Engineer: The target is a bacterial DUF1330 domain-containing protein, with this sequence: MASAYIVFVRERSVDGDALAHYSALVPPTFAGRNVNFHVAYGRQEVLEGPKADGVVVLEFESWDEARRWYDSPEYQAAIPVRQGGATFRAILVEGTA

The starting minibinder is: NKKKQLILFMLFELVDIAGFYNGDLEEDEEFEEAKEEFREKVEEAVENNPGVKSLEKVMEAFIEALEDIGDEDIAKKAKKIFKKNLKVIKKLLQ

Folding the sequences together gives this model.
């Protein structure tokens, strides 16, 4: 089973307090899950296209595991808070291995 | 070492949010250096002995750097979000 990744691109931030609230809600959502953080708001440069305020790349064991996390009640409850803080692109993608 | 990754992720996210409060400090060399130093010190603290106290010291040093290169109000907002989120970090360390 190939690994799967969720790429979050924060495109336009509007409410830092909402983003900070979201930040506090997220760690418990990973409890009992095998998630690797490859990119967490590291140094970035947009080489082409619109500005991005930040990038996160998460790795899950499989597509189904990524879906289960994203669809979990705990994470779903955090999404409105995140969206109140910024616009995001959240893209689930299958890895090569 | 999933606990270490979660702590790093959370702290890096808070630093990114602090950057947002700094407004138009995109491409600010001093701010980017402060973020890089914060990342290094947090990684070192988590690696060697991730006690809450050592992480608090690193967070305070970053807040002081924000005060030096940014606006006093922005550093105050960053301090508030770090303090609020420290509760979650303490729980992750248990």
């Amino acid at each position: 089973m190939a690994s799967a990744y969720i790429v979050f691109v924060r495109e336009r931030s509007v409410d830092g307090d909402a983003l900070a609230h979201y930040s506090a809600l997220v760690p418990p959502t990973f409890a009992g899950r095998n998630v690797n953080f490859h990119v967490a708001y590291g140094r970035q440069e947009v080489l082409e296209g619109p500005k991005a305020d930040g990038v996160v790349v998460l790795e899950f064991e499989s597509w189904d595991e990524a879906r289960r996390w994203y669809d979990s009640p705990e994470y779903q409850a955090a999404i409105p808070v995140r969206q109140g803080g910024a616009t995001f692109r959240a893209i689930l993608v299958e890895g090569t291995a | 070492n999933k606990k270490k990754q979660l702590i790093l992720f959370m702290l890096f996210e808070l630093v990114d949010i602090a950057g947002f409060y700094n407004g138009d400090l995109e491409e600010d060399e001093e701010f980017e250096e402060a973020k890089e130093e914060f990342r290094e010190k947090v990684e070192e603290a988590v690696e060697n002995n991730p006690g809450v106290k050592s992480l608090e010291k690193v967070m305070e040093a970053f807040i002081e750097a924000l005060e030096d290169i940014g606006d006093e109000d922005i550093a105050k907002k960053a301090k508030k979000i770090f303090k609020k989120n420290l509760k979650v970090i303490k729980k992750l360390l248990q």

Analyst: Every structure and binding outcome here is a prediction from a modeled interface, and none is measured.

Engineer: Binder Asp16 forms a salt bridge with target Arg10 and rests against target Tyr41. What does D16S do?

Analyst: It is expected to help, and this variant becomes the working design. Serine keeps the Tyr41 contact and hydrogen-bonds to Arg10 and the backbone of target Asp53. A small, neutral side chain may fit better beside that acidic residue.

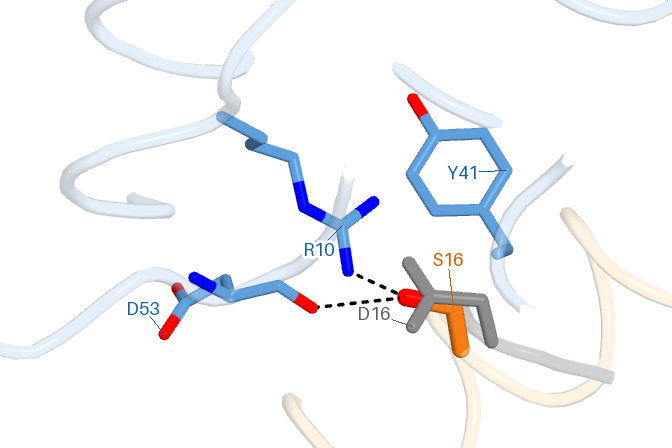
D16S with target Arg10, Tyr41 and Asp53; close-ups show the old side chain in gray, the new in orange and target residues in blue. These views use one predicted model apiece and draw its polar contacts as dashes; the text follows the consensus of the predictions, so the two can differ.

Engineer: And L14F/R39K? Binder Leu14, in helix 1, grazes target Ala20 and Ser23, while Arg39, in helix 2, brushes target Tyr41, Gly42 and Arg43.

Analyst: The pair is expected to hurt, so it is dropped. Lysine hydrogen-bonds to the Tyr41 backbone, but phenylalanine finds no steady partner. Binder Gln5, Phe9 and Asn85 also lose contacts, suggesting a shift in how the helices sit.

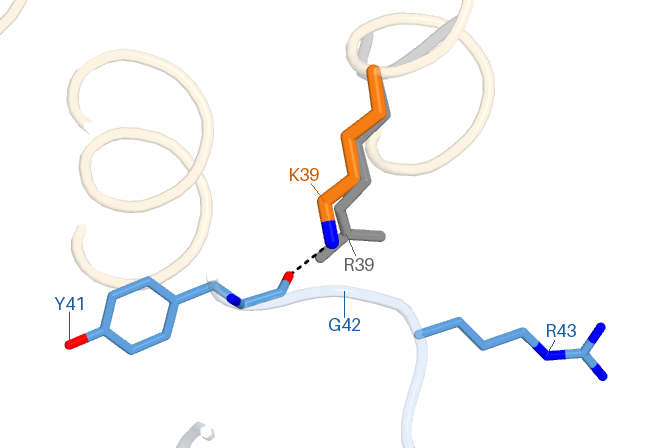
R39K with target Tyr41, Gly42 and Arg43.

Engineer: Binder Phe9 lies against target Val26, Phe37 and Val56. How does F9M fare?

Analyst: Predicted binding is about unchanged, and Phe9 stays. Methionine keeps Phe37 and trades the valines for target Ala40, while binder Phe12 gains target Tyr41. This greasy patch seems to accept a flexible hydrophobic side chain too.

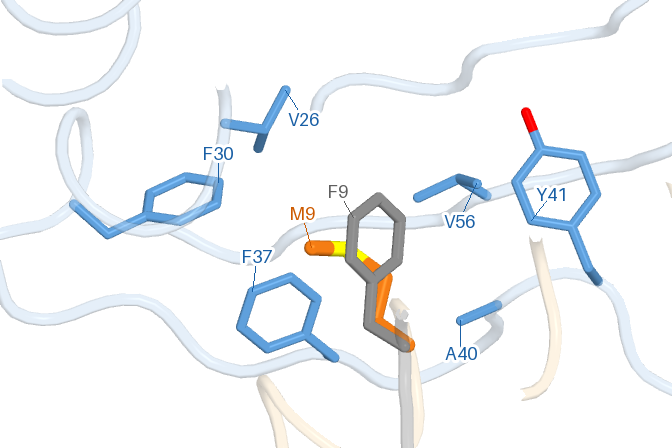
F9M with target Val26, Phe37, Ala40 and Val56.

Engineer: K2L/F9Y changes that phenylalanine along with binder Lys2, which only skims target Asn34 and Val35. What happens?

Analyst: Together they are expected to help, and both enter the working design. Leucine meets Val35 and Phe37 of the target. Tyrosine keeps the old ring's partners and adds target Ser23, Ala40 and Tyr41, and binder Glu36 gains a salt bridge to target Arg43. Broader surface coverage is a plausible reason, though the credit cannot be divided.

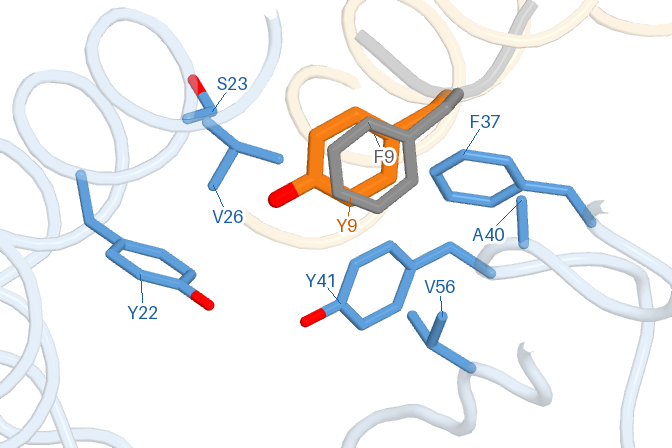
F9Y with target Ser23, Val26, Phe37, Ala40, Tyr41 and Val56.

Engineer: What about F20S/V52E? Binder Phe20, in a loop, touches target Ser13 and Val14. Val52, in helix 3, has no steady target contact.

Analyst: This variant is expected to help and is carried forward. Ser20 sits lightly near target Arg10, Ser13 and Asp53, and Glu52 stays off the interface. Binder Lys80 gains a salt bridge to target Asp17, though Ile17 loses target Ala20. Serine may suit these polar surroundings, but the contacts leave the gain largely unexplained.

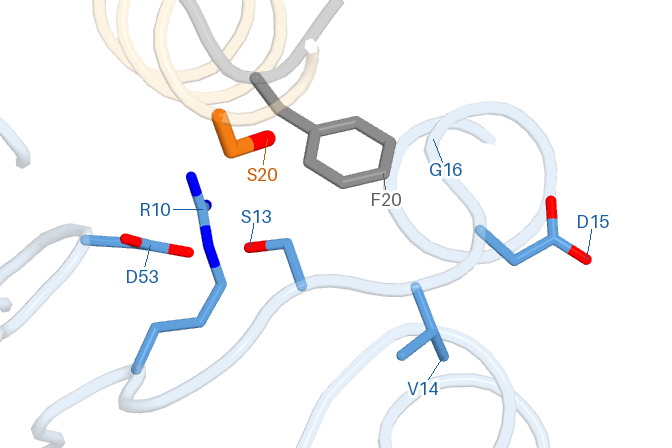
F20S with target Arg10, Ser13, Val14 and Asp53.

Engineer: Q5N/S20R replaces that lightly engaged serine and binder Gln5, which hydrogen-bonds to target Asn36 and the Phe37 backbone while leaning on Phe37. The result?

Analyst: It is expected to hurt badly and is discarded. Asparagine still touches Phe37 but makes neither hydrogen bond, perhaps for lack of reach, and binder Leu2 loses its contacts. Arginine forms a salt bridge with target Asp53 yet approaches the like charge of target Arg10. Either substitution could be responsible.

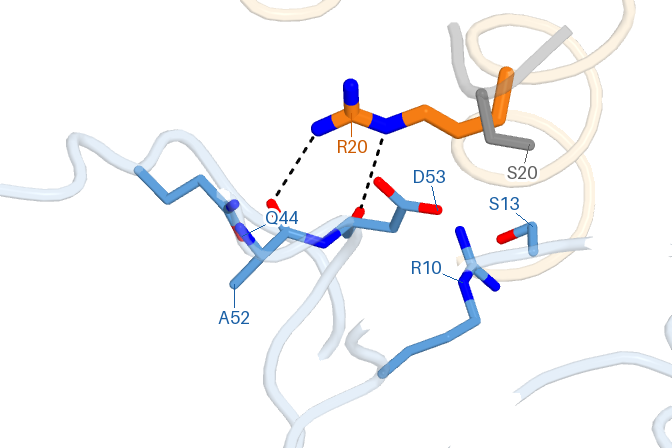
S20R with target Arg10, Ser13 and Asp53.

Engineer: And Q5V/S16F? Binder Gln5 bonds to target Asn36 and Phe37, and Ser16 to target Arg10 and Asp53.

Analyst: The pair is expected to hurt greatly, so neither is kept. No reliable bound arrangement emerges, leaving no new contacts to read. Neither side chain can hydrogen-bond, and a ring may crowd the space serine occupies.

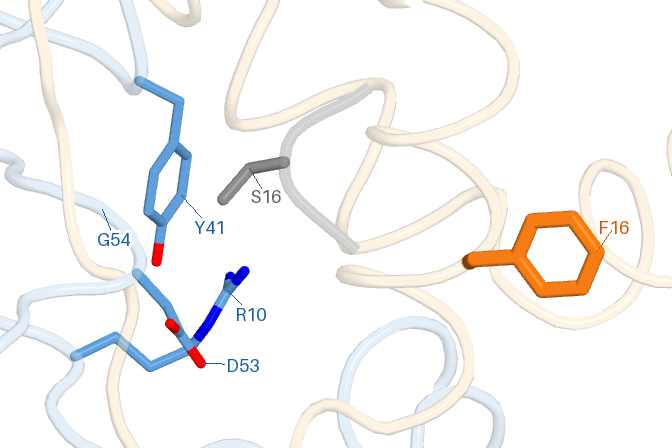
S16F laid onto the earlier design's pose, with target Arg10, Tyr41 and Asp53.

Engineer: Binder Glu13 hydrogen-bonds to target Ser23 and touches Tyr41. What comes of E13Y?

Analyst: That substitution is expected to hurt, and Glu13 remains. Tyrosine contacts target Leu19, Ser23 and Tyr41 and bonds to the Leu19 backbone. However, binder Phe12 loses target Ala40, and Glu36 loses its packing against target Arg43. The ring's bulk may push its neighbors away from the target.

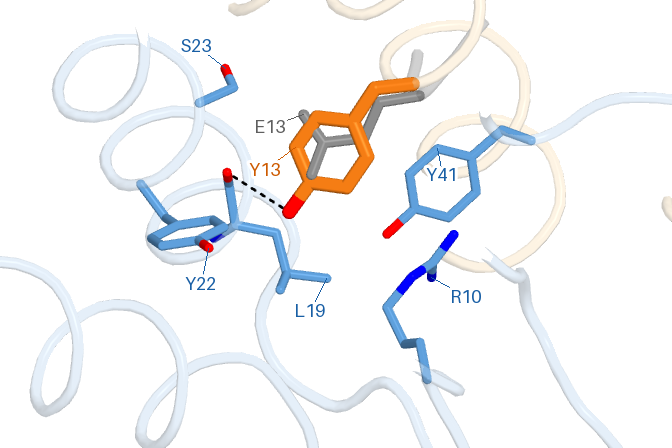
E13Y with target Leu19, Ser23 and Tyr41.

Engineer: Q5Y/K80P alters binder Gln5, with its bonds to target Asn36 and Phe37, and Lys80 in helix 4, which pairs with target Asp17. How does it compare?

Analyst: It is expected to hurt severely and is set aside. Tyrosine touches Phe37 without glutamine's hydrogen bonds, and the Asp17 salt bridge disappears. Proline, lacking a backbone amide hydrogen, may also distort helix 4.

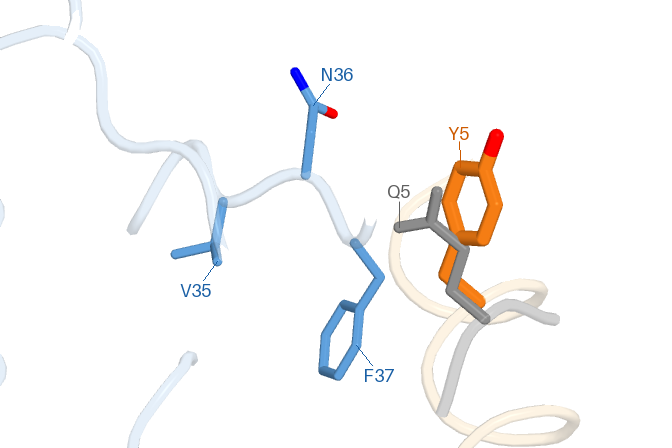
Q5Y with target Val35, Asn36 and Phe37.

Engineer: What of Q5I/F12I? Alongside Gln5 and its hydrogen bonds, this changes binder Phe12, which covers target Ala40 and Tyr41.

Analyst: These are expected to hurt a great deal, and both are dropped. The binder has no dependable predicted placement. Losing the amide and the ring may remove too much support. Gln5 looks important, although each replacement so far comes with another substitution.

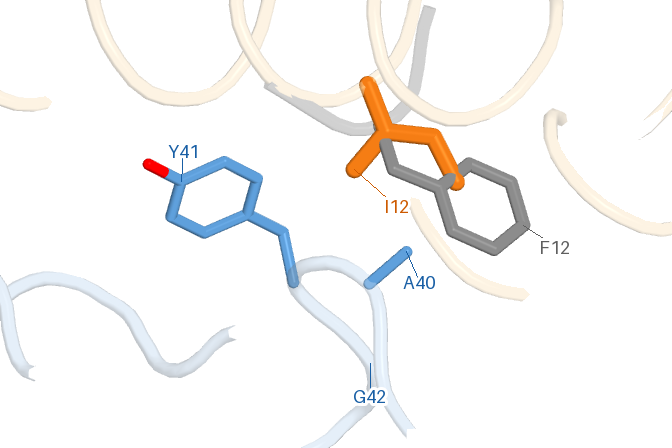
F12I with target Ala40, Tyr41 and Gly42.

Engineer: Consider Y9P/R39K. Binder Tyr9 spans target Ser23, Val26, Phe37, Ala40, Tyr41 and Val56, and Arg39 now rests on target Gly42.

Analyst: The combination is expected to hurt sharply and is not kept. Proline reaches only Phe37 and Ala40, while lysine bonds to the Tyr41 backbone. Binder Leu2 loses its contacts and Gln5 its backbone bond to Phe37, as might happen if proline bends helix 1.

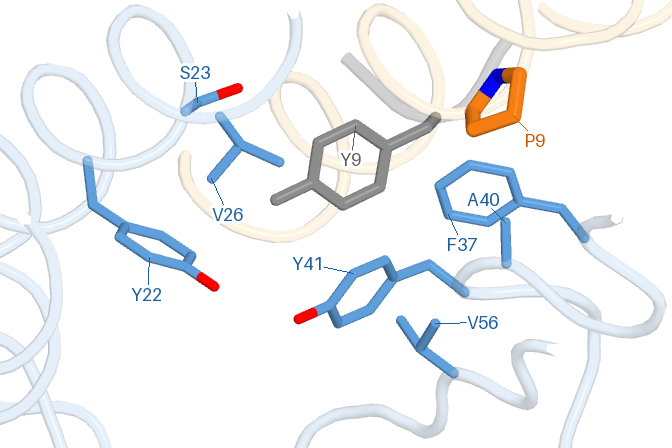
Y9P with target Ser23, Val26, Phe37, Ala40, Tyr41 and Val56.

Engineer: Binder Met10 makes only glancing contact with target Ser23, Ala24 and Pro27. What does M10L do?

Analyst: It is expected to make little difference, so Met10 stays. Leucine settles against Ser23 and binder Tyr9 gains a hydrogen bond there, but Leu92 loses Pro27. These changes may simply cancel.

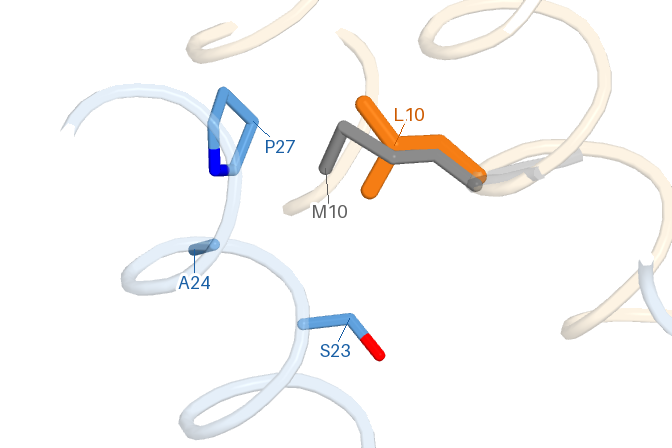
M10L with target Ser23, Ala24 and Pro27.

Engineer: And F12T/N85V? Binder Phe12 covers target Ala40 and Tyr41. Asn85, in helix 4, touches target Ala20 and hydrogen-bonds to its backbone and to Ser23.

Analyst: This variant is expected to hurt, leaving the working design as it is. Threonine keeps Tyr41 and bonds to the Ala40 backbone, but valine merely grazes Ala20, and binder Lys80 loses its salt bridge. A looser hold by helix 4 could contribute, as could the missing ring.

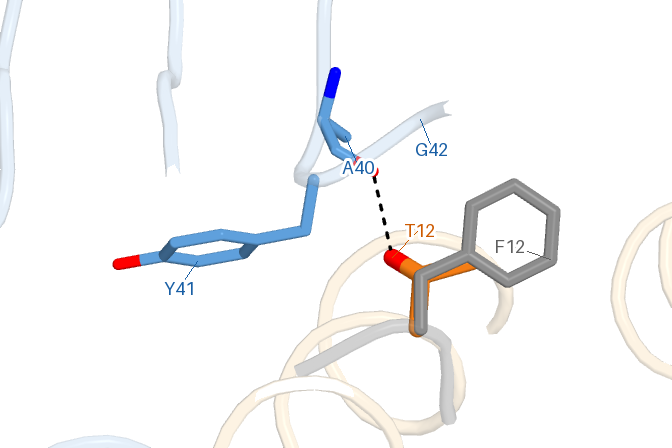
F12T with target Ala40, Tyr41 and Gly42.

Engineer: In L6I/R39D, binder Leu6 starts against target Pro27, Phe30 and Phe37, and Arg39 against target Gly42. What is predicted?

Analyst: It is expected to hurt heavily, and neither is retained. Isoleucine keeps all of leucine's partners, whereas aspartate has no steady one. Binder Phe12, Glu36 and Lys80 lose contacts as well. The charge reversal may unsettle acid-rich helix 2, but isoleucine's different shape could also matter.

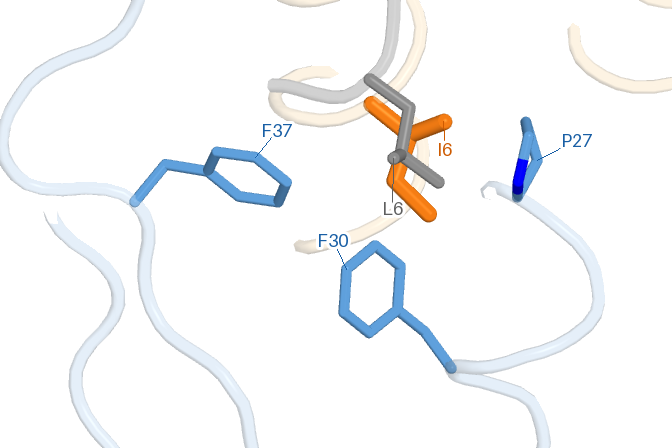
L6I with target Pro27, Phe30 and Phe37.

Engineer: What about F12W/E13Y? Both binder residues touch target Tyr41, with Phe12 also meeting Ala40 and Glu13 bonding to Ser23.

Analyst: The two are expected to hurt substantially and are discarded. Tyr13 makes the same contacts as before, tryptophan keeps only Ala40, and binder Leu2, Tyr9 and Glu36 lose contacts. The predicted setback exceeds that of E13Y alone, suggesting that tryptophan adds crowding.

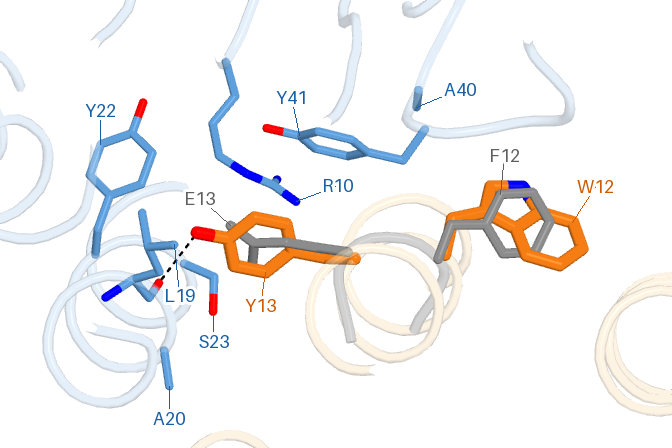
F12W/E13Y with target Leu19, Ser23, Ala40 and Tyr41.

Engineer: E13S/E43I changes binder Glu13, with its contacts to target Ser23 and Tyr41, and Glu43 in helix 2, which has no steady target partner. The outcome?

Analyst: They are expected to help, and both join the working design. Serine keeps Tyr41 without the Ser23 bond, and Ile43 stays off the interface. Binder Leu14 and Ile17 gain target Ala20, and Tyr21 bonds to target Asp17, though Tyr9 loses Val56. A smaller side chain may let helix 1 settle closer, but Ile43 could contribute indirectly.

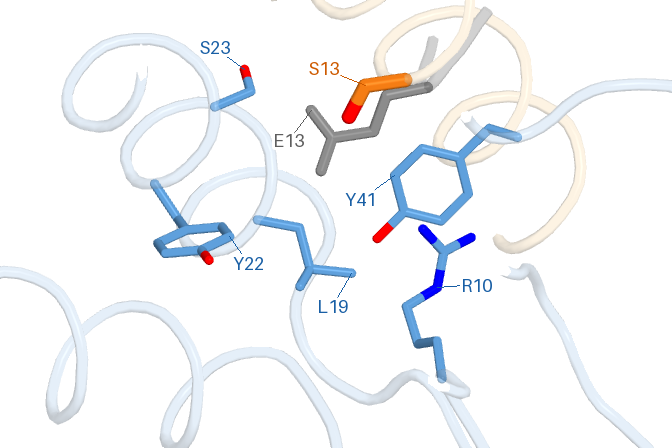
E13S with target Leu19, Ser23 and Tyr41.

Engineer: And L6E/E36F? Binder Leu6 nestles among target Pro27, Phe30 and Phe37, and Glu36 pairs with target Arg43.

Analyst: That pairing is expected to hurt badly, so it is dropped. Glutamate keeps Pro27 and Phe30 but loses Phe37, and Phe36 finds no steady contact. Placing a charge in a hydrophobic patch and removing a salt bridge are both likely costs.

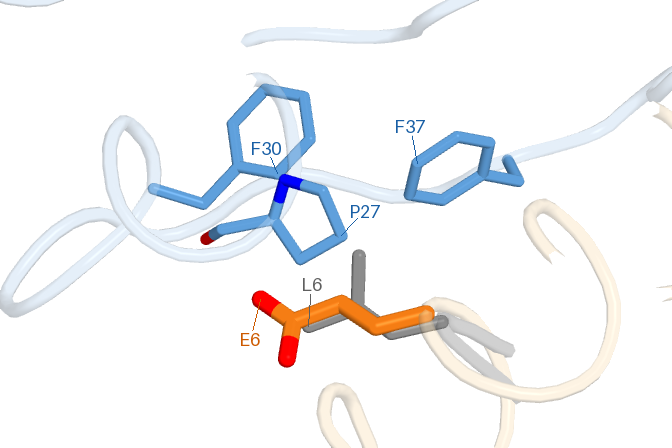
L6E with target Pro27, Phe30 and Phe37.

Engineer: How about S13P/I17L? Binder Ser13 touches target Tyr41, and Ile17 fits against target Gly16, Leu19 and Ala20.

Analyst: It is expected to hurt greatly, and the working design stands. Proline still touches Tyr41, but leucine only brushes Gly16, and binder Leu2, Tyr9 and Met10 lose contacts. Though small, proline probably disrupts helix 1, and leucine may fit less snugly.

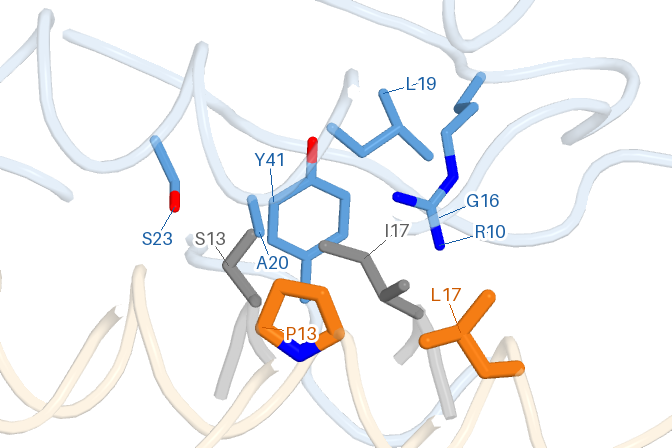
S13P/I17L with target Gly16, Leu19, Ala20 and Tyr41.

Engineer: I81Y/K84M sits in helix 4, where binder Ile81 touches target Ala20 and Lys84 has no steady target contact. What does it do?

Analyst: The pair is expected to help and is adopted. Tyrosine lies across target Gly16, Asp17 and Ala20, hydrogen-bonding to the side chain and backbone of Asp17. Methionine reaches Ala20 and His21. Binder Ile17 gives up Ala20, among other shifts, but fuller coverage of this target helix plausibly outweighs the losses.

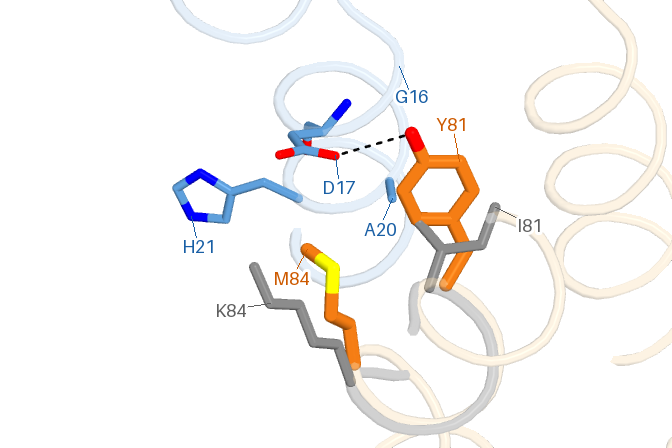
I81Y/K84M with target Gly16, Asp17, Ala20 and His21.

Engineer: Which design comes out best overall?

Analyst: This last variant, carrying K2L/F9Y/E13S/D16S/F20S/E43I/V52E/I81Y/K84M. It has a confidently modeled interface and is predicted to bind far better than the start. Its sequence is: NLKKQLILYMLFSLVSIAGSYNGDLEEDEEFEEAKEEFREKVIEAVENNPGEKSLEKVMEAFIEALEDIGDEDIAKKAKKYFKMNLKVIKKLLQ

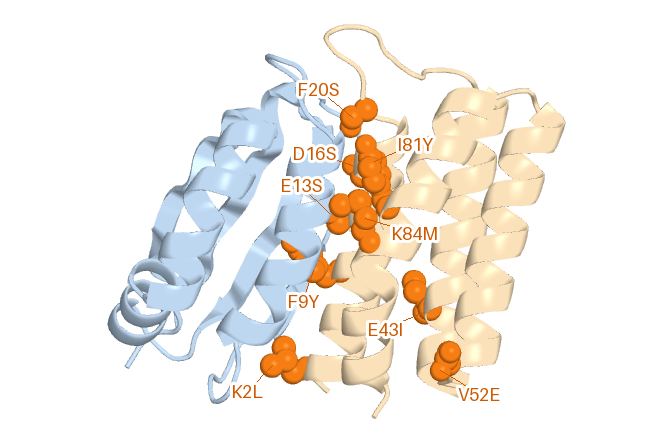
The final complex, with the target pale blue, the binder pale orange and side chains that differ from the start as orange spheres.

Engineer: What does this target want from a binder?

Analyst: The predictions favor a hydrophobic face on helix 1, with binder Leu2, Leu6 and Tyr9 around target Phe37, Phe12 against Tyr41, and Ile17 against Gly16 and Leu19. They favor glutamine at binder position 5 for its bonds to target Asn36 and Phe37, and small polar side chains at 13, 16 and 20, near target Tyr41, Arg10 and Asp53.

On helix 4, they favor binder Tyr81 and Met84 over target Ala20, Asn85 for hydrogen bonds, and Val88 and Leu92 against target Pro27. Binder Glu36 and Lys80 complement target Arg43 and Asp17.

They disfavor prolines in the contacting helices, extra bulk at binder positions 12, 13 and 16, acids at 6 and 39, and arginine at 20. Only D16S and E13Y shift predicted binding as lone substitutions, so most of these preferences are inferred from pairs.